# Reshaping a minibinder against a type II restriction endonuclease

The binder covers a strand of the target, the loop that follows it, and neighbouring parts of helices, loops and another strand. This surface mixes exposed backbone with nonpolar and charged side chains. The target is a type II restriction endonuclease from unclassified Caudoviricetes, and the binder is a 66-residue minibinder that meets it with two helices.

Target sequence: MPTHLNLRYAEIESLWPGVEAMQNLAEQYGIKDIFQDAGGKMLQLAIATGLDLIPGRTGPDAQDRMGNLYEVKTIDMSGKGSGFTTNHHLTRDTIARYRNRRFVFAMYDKITLHEAYLVEPDALEPVFQKWERTLRTQSHINNPKIPVEGIRELGTVMYMKDVAPAWMEGKRKPDCTPSRVTNTDAVPA

Starting binder sequence: MRKKTKREKDEEYLRFLQRQIRKNKRLLEAAKKEADPEWRREDVAHHELIIRALKKRAEATKEKLA

Backbone model:
Amino acid sequence: MPTHLNLRYAEIESLWPGVEAMQNLAEQYGIKDIFQDAGGKMLQLAIATGLDLIPGRTGPDAQDRMGNLYEVKTIDMSGKGSGFTTNHHLTRDTIARYRNRRFVFAMYDKITLHEAYLVEPDALEPVFQKWERTLRTQSHINNPKIPVEGIRELGTVMYMKDVAPAWMEGKRKPDCTPSRVTNTDAVPA
Amino acid sequence: MRKKTKREKDEEYLRFLQRQIRKNKRLLEAAKKEADPEWRREDVAHHELIIRALKKRAEATKEKLA
């Protein structure tokens, strides 16, 4: 029986070899599906920074060849948020682990990586101390955020795309609602 | 209390880019001392790429300020 093809069939078929090539590359980095768990974004970041990805959803996200462990945080600058969510459920144990890890903060325009910053844990110590003060009266903090502007001040550029991002090119308004370092969704709500 | 002008924002951004260029030049010099020749080549190329991108953005920002 003949099949009925959507008018867009030729378009998706012409693009799909590129997607398959990207997936084949991703498998060399241990990414099983570029459409799951931000796989395509993480592929770009691993290549752009030279970090090795650590599989699994618990523990550190990456490491370098010296054995330093990394947390990786991403943000889509085309969206409404202006801060990196660090952990959905932050406790004292979370902070203790964070003090032993380097951080990579990566800024995307939708799916395209534009900038990545290395931040040492000692640069985040004032943030950790603020969170610890909150935890004196609370068991956890939900979705605490670190502002993008703070990351640029604290960090060292690990990657910068040669082409300027849309949020810097004039009429497109960046999503820069003033951000807070505190959890806006849970504590004290 | 005065809002920052576009010129003041561009001047701050240029200073940020220049700081990052200096940081990455130090990292490049450290990378040149890597003993493993393949790692040295990769690390040197990485920092050279970053410095090139930063310099392009710094030049574009200087043109806005001219």
């Amino acid at each position: 029986m003949p099949t009925h093809l959507n008018l867009r069939y030729a378009e998706i078929e012409s693009l799909w070899p590129g997607v398959e090539a990207m997936q084949n590359l991703a498998e060399q980095y241990g990414i099983k599906d570029i459409f799951q768990d931000a796989g395509g974004k993480m592929l770009q970041l691993a290549i752009a920074t030279g970090l090795d990805l650590i599989p699994g959803r618990t523990g550190p996200d990456a490491q370098d060849r010296m054995g330093n462990l990394y947390e990786v945080k991403t943000i889509d600058m085309s969206g409404k948020g202006s801060g990196f969510t660090t952990n959905h459920h932050l406790t004292r144990d979370t902070i203790a682990r964070y003090r032993n890890r380097r951080f990579v903060f990566a800024m995307y325009d939708k799916i395209t990586l534009h900038e990545a910053y290395l931040v040492e844990p000692d640069a985040l110590e004032p943030v950790f101390q603020k969170w610890e003060r909150t935890l004196r009266t609370q068991s956890h903090i939900n979705n605490p955020k670190i502002p993008v502007e703070g990351i640029r001040e604290l960090g060292t550029v690990m990657y910068m795309k040669d082409v300027a991002p849309a949020w810097m090119e004039g009429k497109r308004k960046p999503d820069c609602t003033p951000s807070r370092v505190t959890n806006t969704d849970a504590v004290p709500a | 209390m005065r809002k920052k002008t576009k010129r003041e924002k561009d001047e701050e951004y240029l200073r940020f880019l220049q700081r990052q260029i200096r940081k990455n030049k130090r990292l490049l010099e450290a990378a040149k001392k890597e003993a493993d020749p393949e790692w040295r080549r990769e690390d040197v190329a990485h920092h050279e790429l970053i410095i090139r991108a930063l310099k392009k953005r710094a030049e574009a920002t200087k043109e806005k300020l001219a």

Every structure and every effect on binding here comes from a computer model's assessment of the interface, and none is measured. Each design adds substitutions to the running best and is compared with it.

## H46R/K56N

True or false: the H46R/K56N variant and the starting binder bind the target about equally?

Prediction: False; the variant binds better. In the binder's second helix, His46 hydrogen bonds to the backbone of target Met158, whereas the longer Arg46 reaches target Thr49. Asn56 replaces lysine's salt bridge to target Asp162 with a hydrogen bond, and binder Arg19 loses its salt bridge to target Glu153. Arginine's reach may outweigh these losses, though neither substitution is tested alone. Both are carried forward.

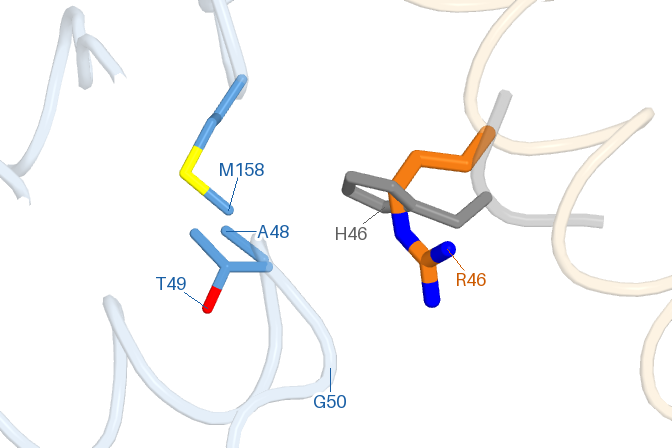
H46R beside target Ala48, Thr49, Gly50 and Met158, with the old side chain gray, the new one orange and target residues blue. Dashes in these pictures mark polar contacts in a single prediction; the text goes by what most predictions agree on, which may be fewer bonds.

## E42D/L54F

What binding outcome is expected of E42D/L54F?

Prediction: Likely much impaired. In the running best, binder Leu54 rests against target Met160, while Glu42, also in the second helix, grazes target Arg65. The variant cannot be placed reliably on the target, so its contacts are unknown. A rigid phenylalanine may fit poorly where leucine sits, but the shorter acid could also be responsible. Neither is kept.

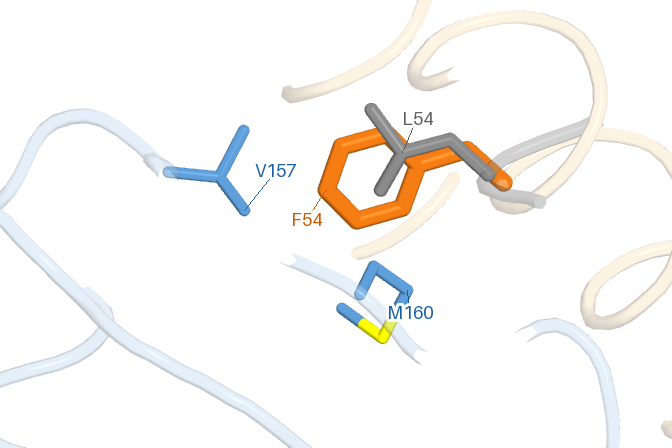
L54F with target Val157 and Met160.

## K6H/R57W

Is the interaction with the target likely to be reinforced by K6H/R57W?

Prediction: No, likely left about as it is. In the second helix, Trp57 gives up arginine's salt bridge to target Glu115 and contact with Pro165, but retains the packing against Met160 and the hydrogen bond to the Lys161 backbone. In the first helix, His6 brushes target Thr184 and Val187, where lysine has no steady partner. The binder shifts, and its Tyr13 leaves target Met168. Tryptophan may preserve enough of arginine's role to break even. The running best stays.

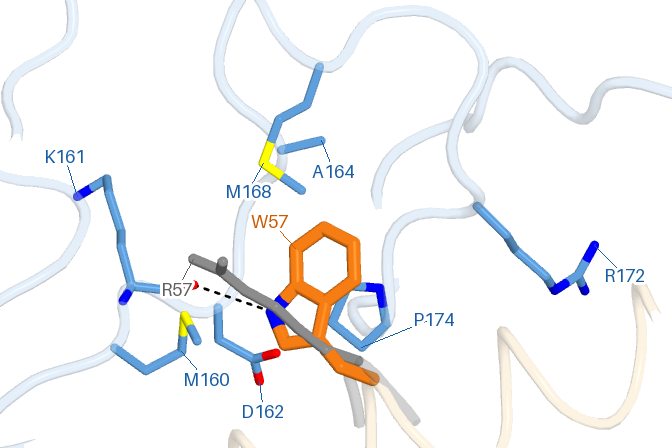
R57W among target residues including Met160, Lys161, Asp162 and Met168.

## K6Y/R52E/A53Y

With K6Y/R52E/A53Y, is binding tightened or loosened?

Prediction: Loosened, by the look of it. Reversing the charge at binder position 52 removes a salt bridge to target Asp162. Next door, Tyr53 lies against target Lys161 and Asp162 instead of alanine's partner, Met160, and binder Tyr6 finds target Arg172. Placing an acid near Asp162 plausibly costs more than the new packing returns, although the bulk of Tyr53 may also matter. The set is dropped.

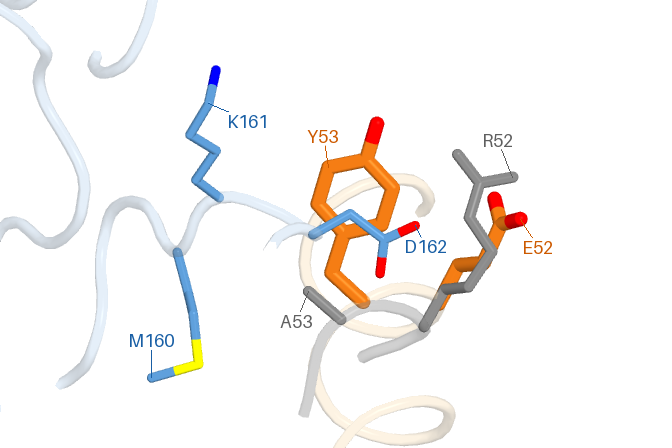
A53Y and R52E with target Met160, Lys161 and Asp162.

## A53M/K64L

Would the A53M/K64L variant bind less well than the running best?

Prediction: Yes, less well. Binder Met53 keeps alanine's contact with target Met160 and extends to Asp162. Position 64, near the end of the second helix, has no steady partner as lysine or leucine. A long nonpolar side chain may be unwelcome beside a carboxylate, but the contacts offer no firm explanation. Both substitutions are discarded.

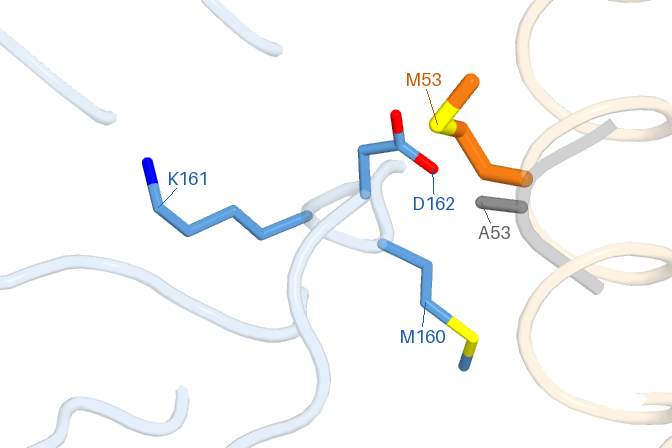
A53M with target Met160, Lys161 and Asp162.

## K6H/I50W

What consequence does K6H/I50W have for binding?

Prediction: Binding becomes weaker. Binder Ile50 sits on target Val157 and Met158 in the strand. Tryptophan keeps both, adds Tyr159 and Met160, and hydrogen bonds to the Met158 backbone. Binder Arg46 also gains bonds to the target backbone, while position 6 stays unengaged. These gains do not explain the result, and they show that a design with more contacts can still fare worse. The pair is not kept.

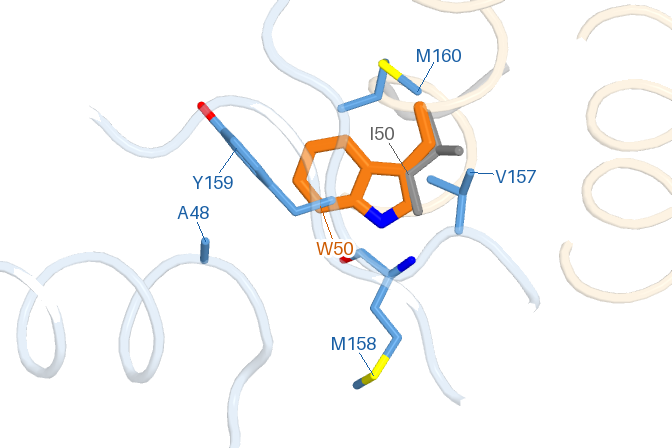
I50W with target Ala48 and Val157 through Met160.

## Y13R/N56Y/K64L

True or false: Y13R/N56Y/K64L binds about as well as the running best?

Prediction: False; it binds worse. In the first helix, Arg13 touches target Met168 as tyrosine does. Binder Tyr56 leans on target Asp162 without asparagine's hydrogen bond, and position 64 remains free. The binder shifts, and its Arg57 loses target Pro165. Losing either the ring at 13 or the hydrogen bond at 56 could contribute. The running best is unchanged.

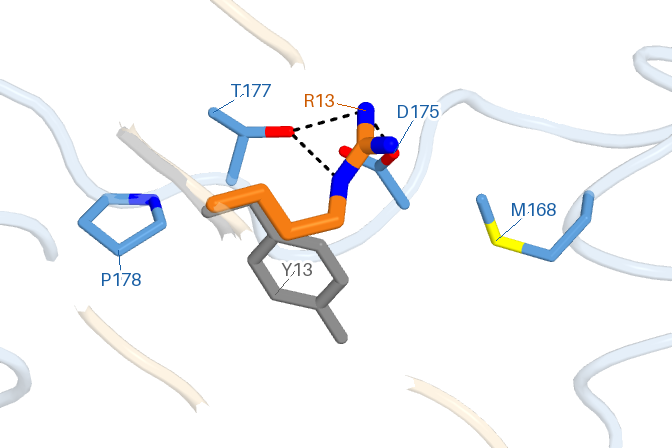
Y13R with target Met168, Asp175, Thr177 and Pro178, the old binder laid onto the new pose.

## R46D/R52Y

How is R46D/R52Y expected to compare with the running best?

Prediction: Binding is likely severely impaired. The short, acidic Asp46 loses arginine's contact with target Thr49, and Tyr52 only skims target Asp162, where arginine forms a salt bridge. The binder settles differently, regaining the bridge from its Arg19 to target Glu153. That apparently cannot make up for removing two long, positive side chains from the second helix. Both arginines stay.

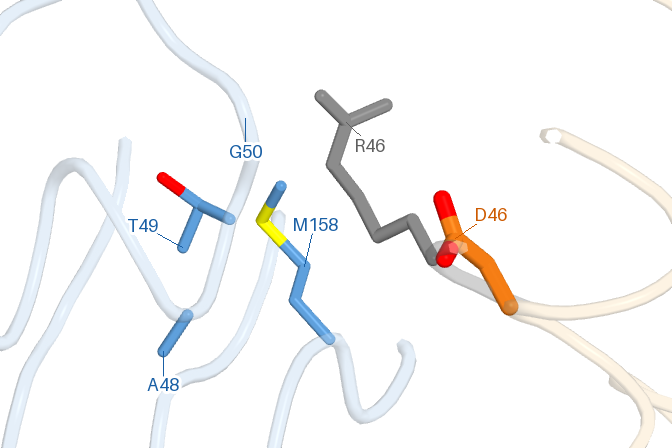
R46D with target Ala48, Thr49, Gly50 and Met158.

## Q20L/E42Y/D43E

Is Q20L/E42Y/D43E likely to reinforce the interaction?

Prediction: No, it likely undermines it greatly. In the first helix, Gln20 hydrogen bonds to the backbone of target Gly155 and Val157. Leucine has no polar group to do this and keeps only the packing against Val157. In the second helix, Tyr42 loses a faint contact with target Arg65, and Glu43 loses aspartate's salt bridge to it despite having the same charge. The pose shifts, perhaps because two separate polar anchors go at once. None of the three is kept.

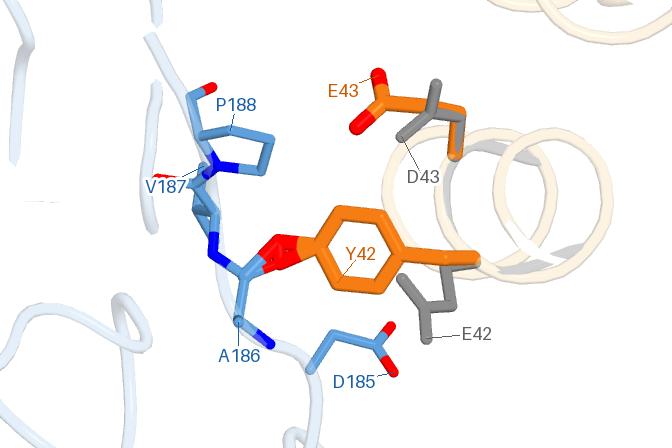
E42Y and D43E with target Asp185 through Pro188, the old binder laid onto the new pose.

## F16M/N24H

Does F16M/N24H tighten or loosen binding?

Prediction: It appears to tighten it. Both positions are in the first helix. Met16 fits against target Tyr117 and Arg152, as phenylalanine does, while His24 turns asparagine's glancing contact with the strand into a hydrogen bond to the backbone of target Val157. Binder Tyr13 gains a hydrogen bond to target Glu115 and packing against Glu115 and Arg152, though binder Asn56 loses its bond to target Asp162. The new backbone bond may help, and flexible methionine may let Tyr13 settle. This design becomes the running best.

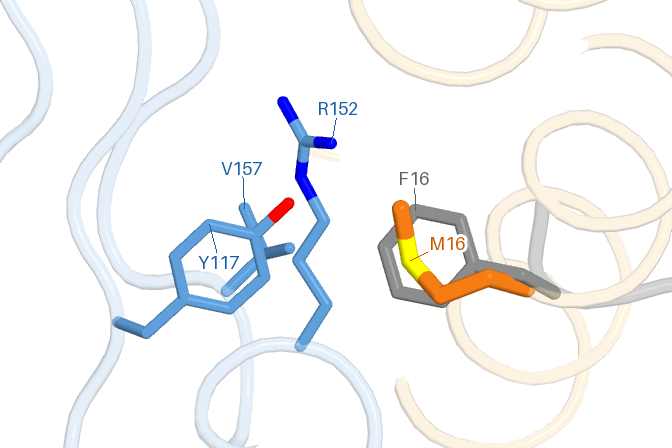
F16M with target Tyr117, Arg152 and Val157.

## Y13V/E42D

Would Y13V/E42D bind the target less well than the running best?

Prediction: Yes, far less well. Binder Val13 still touches target Met168 but loses Glu115 and Arg152, and binder Met16 comes away from target Tyr117 and Arg152. Binder Glu42 forms a salt bridge with target Arg65 in the running best, which the shorter Asp42 hardly reaches. Both side chains seem too short for their partners, and neither is carried forward.

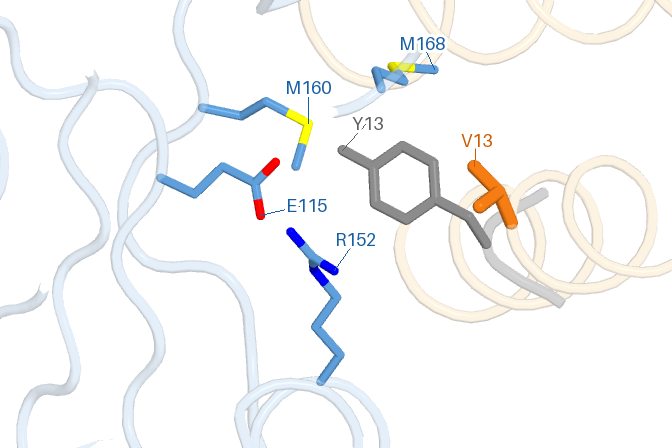
Y13V with target Glu115, Arg152, Met160 and Met168.

## L17M/K23E/I50V

What does L17M/K23E/I50V do to binding?

Prediction: Binding weakens. In the first helix, Glu23 loses lysine's hydrogen bond and packing with target Thr156, and Met17 loses leucine's slight touch on target Met160. The smaller Val50 meets target Val157 instead of Met158, and binder Arg57 loses its salt bridge to target Glu115. The cost may be spread over several of these changes. The set is dropped.

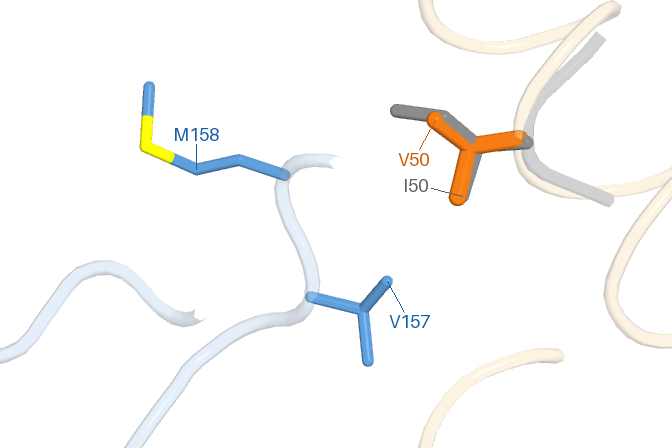
I50V with target Val157 and Met158.

## Y13M/R19V

True or false: Y13M/R19V and the running best bind about equally?

Prediction: False; the variant binds worse. Binder Met13 reaches target Arg152 and Met168 but lacks tyrosine's hydroxyl for bonding to Glu115. Val19 loses arginine's salt bridge to target Glu153, and binder Met16 leaves target Tyr117. Nonpolar side chains seem a poor exchange beside these two target acids. Neither is kept.

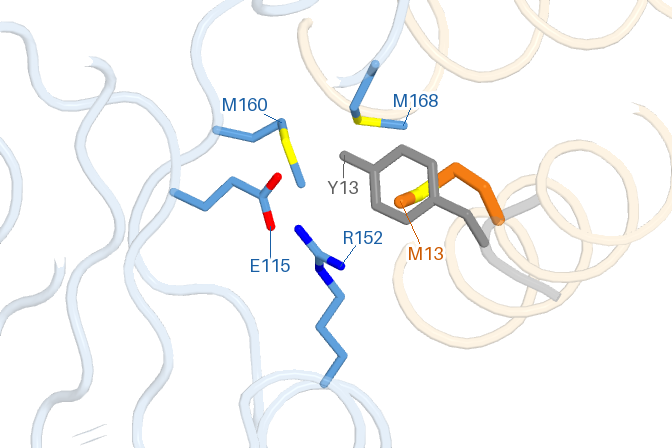
Y13M with target Glu115, Arg152, Met160 and Met168.

## Q20N/A53N/N56K

What is the expected binding outcome of Q20N/A53N/N56K?

Prediction: Likely improved. Binder Asn20 keeps glutamine's hydrogen bond to the backbone of target Val157 while giving up Gly155 and Thr156. Where alanine only touches target Met160, Asn53 bonds to its backbone and lies against Lys161 and Asp162. Lys56, the starting residue, restores the salt bridge to target Asp162. Binder Arg19 and Glu42 lose their salt bridges, so a better polar match around the end of the strand may be what tips the balance. All three substitutions enter the running best.

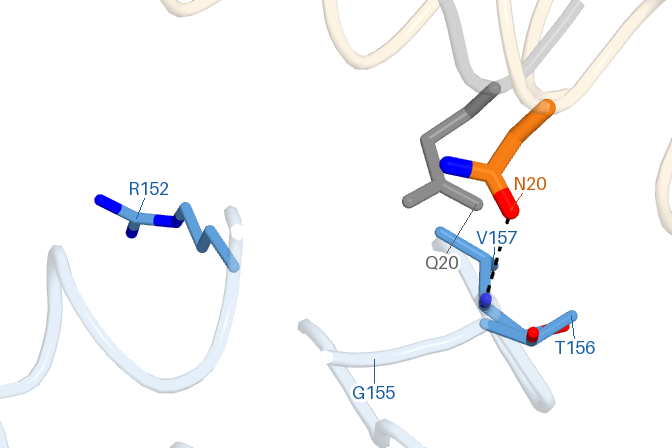
Q20N with target Arg152, Gly155, Thr156 and Val157.

## Y13H/R19E/R57E

Is the interaction likely to be reinforced by Y13H/R19E/R57E?

Prediction: No, likely undermined by a wide margin. In the running best, binder Tyr13 engages target Glu115, Arg152 and Met168, binder Arg19 bonds to the backbone of target Arg152, and binder Arg57 lies along target Met160 and Asp162 through Ala164. The variant has no dependable modelled position. Its two new acids may be repelled by the target's acidic residues, and histidine may fall short of tyrosine's reach. The running best stands.

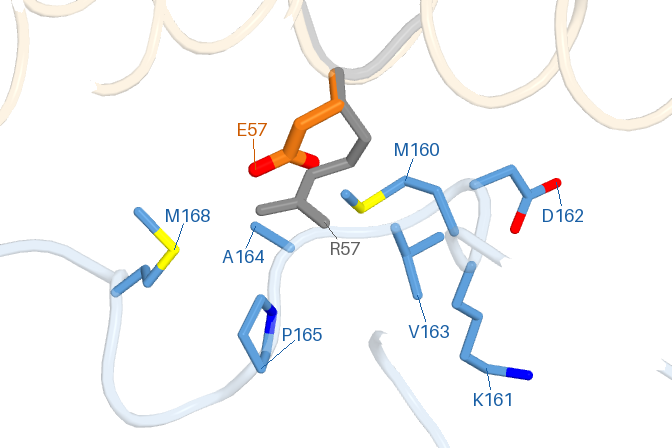
R57E with target Met160 through Pro165 and Met168, the variant laid onto the earlier design's pose.

## H24W/R46S

With H24W/R46S, is binding tightened or loosened?

Prediction: Seemingly loosened. Binder Trp24 preserves histidine's hydrogen bond to the backbone of target Val157, but Ser46 loses arginine's packing and backbone bond with target Thr49. Binder Lys56 also loses its salt bridge to target Asp162, although binder Arg57 regains one with target Glu115. Lost reach at 46 is a plausible cause, with tryptophan's bulk another possibility. The pair is discarded.

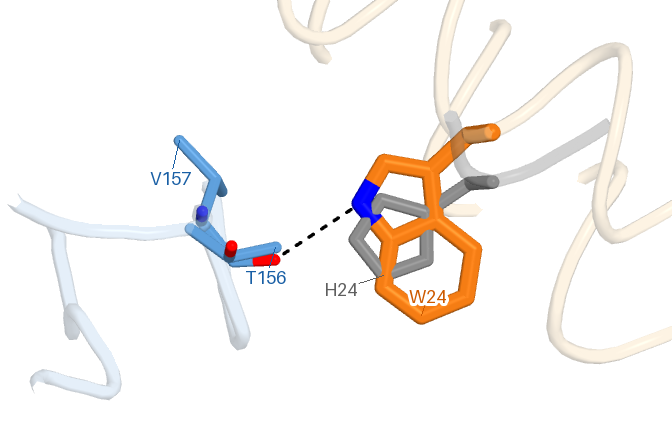
H24W with target Thr156 and Val157.

## F16M/Q20N/N24H/H46R/A53N together

The best design overall combines H46R/K56N, F16M/N24H and Q20N/A53N/N56K, with position 56 returning to lysine. It is predicted to bind far better than the starting binder, and its interface is modelled with confidence.

Final binder sequence: MRKKTKREKDEEYLRMLQRNIRKHKRLLEAAKKEADPEWRREDVARHELIIRNLKKRAEATKEKLA

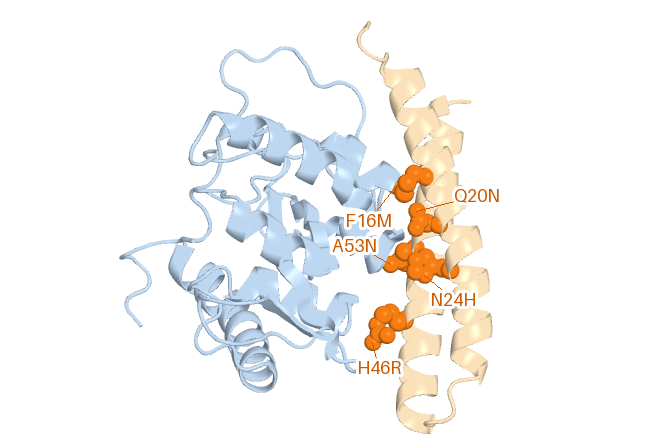
The whole final complex, with the target pale blue, the binder pale orange and the side chains that differ from the start as orange spheres.

## What does this target want from a binder?

The predictions favor polar side chains that hydrogen bond to the strand's exposed backbone: binder Asn20 and His24 to target Val157, and binder Asn53 to target Met160. Beside them, the medium-sized aliphatic Ile50 and Leu54 cover target Val157, Met158 and Met160. Tyrosine suits binder position 13, where it both packs and bonds to target Glu115, with binder Met16 against target Tyr117 and Arg152.

Around this core, the predictions favor long, positive side chains: binder Arg19 at target Arg152, Lys23 at target Thr156, Arg46 at target Thr49, and Lys56 and Arg57 along the target loop bearing Asp162. Tryptophan also appears tolerable at 57. Target Arg65 calls for the opposite charge, supplied by binder Asp43, with Trp39 packed alongside.

The predictions discourage acids at binder positions 19, 23, 46, 52 and 57, large rings at 50, 53 and 54, and replacing Tyr13, Glu42 or Asp43. Because every design changes several residues together, these preferences are inferences from combinations.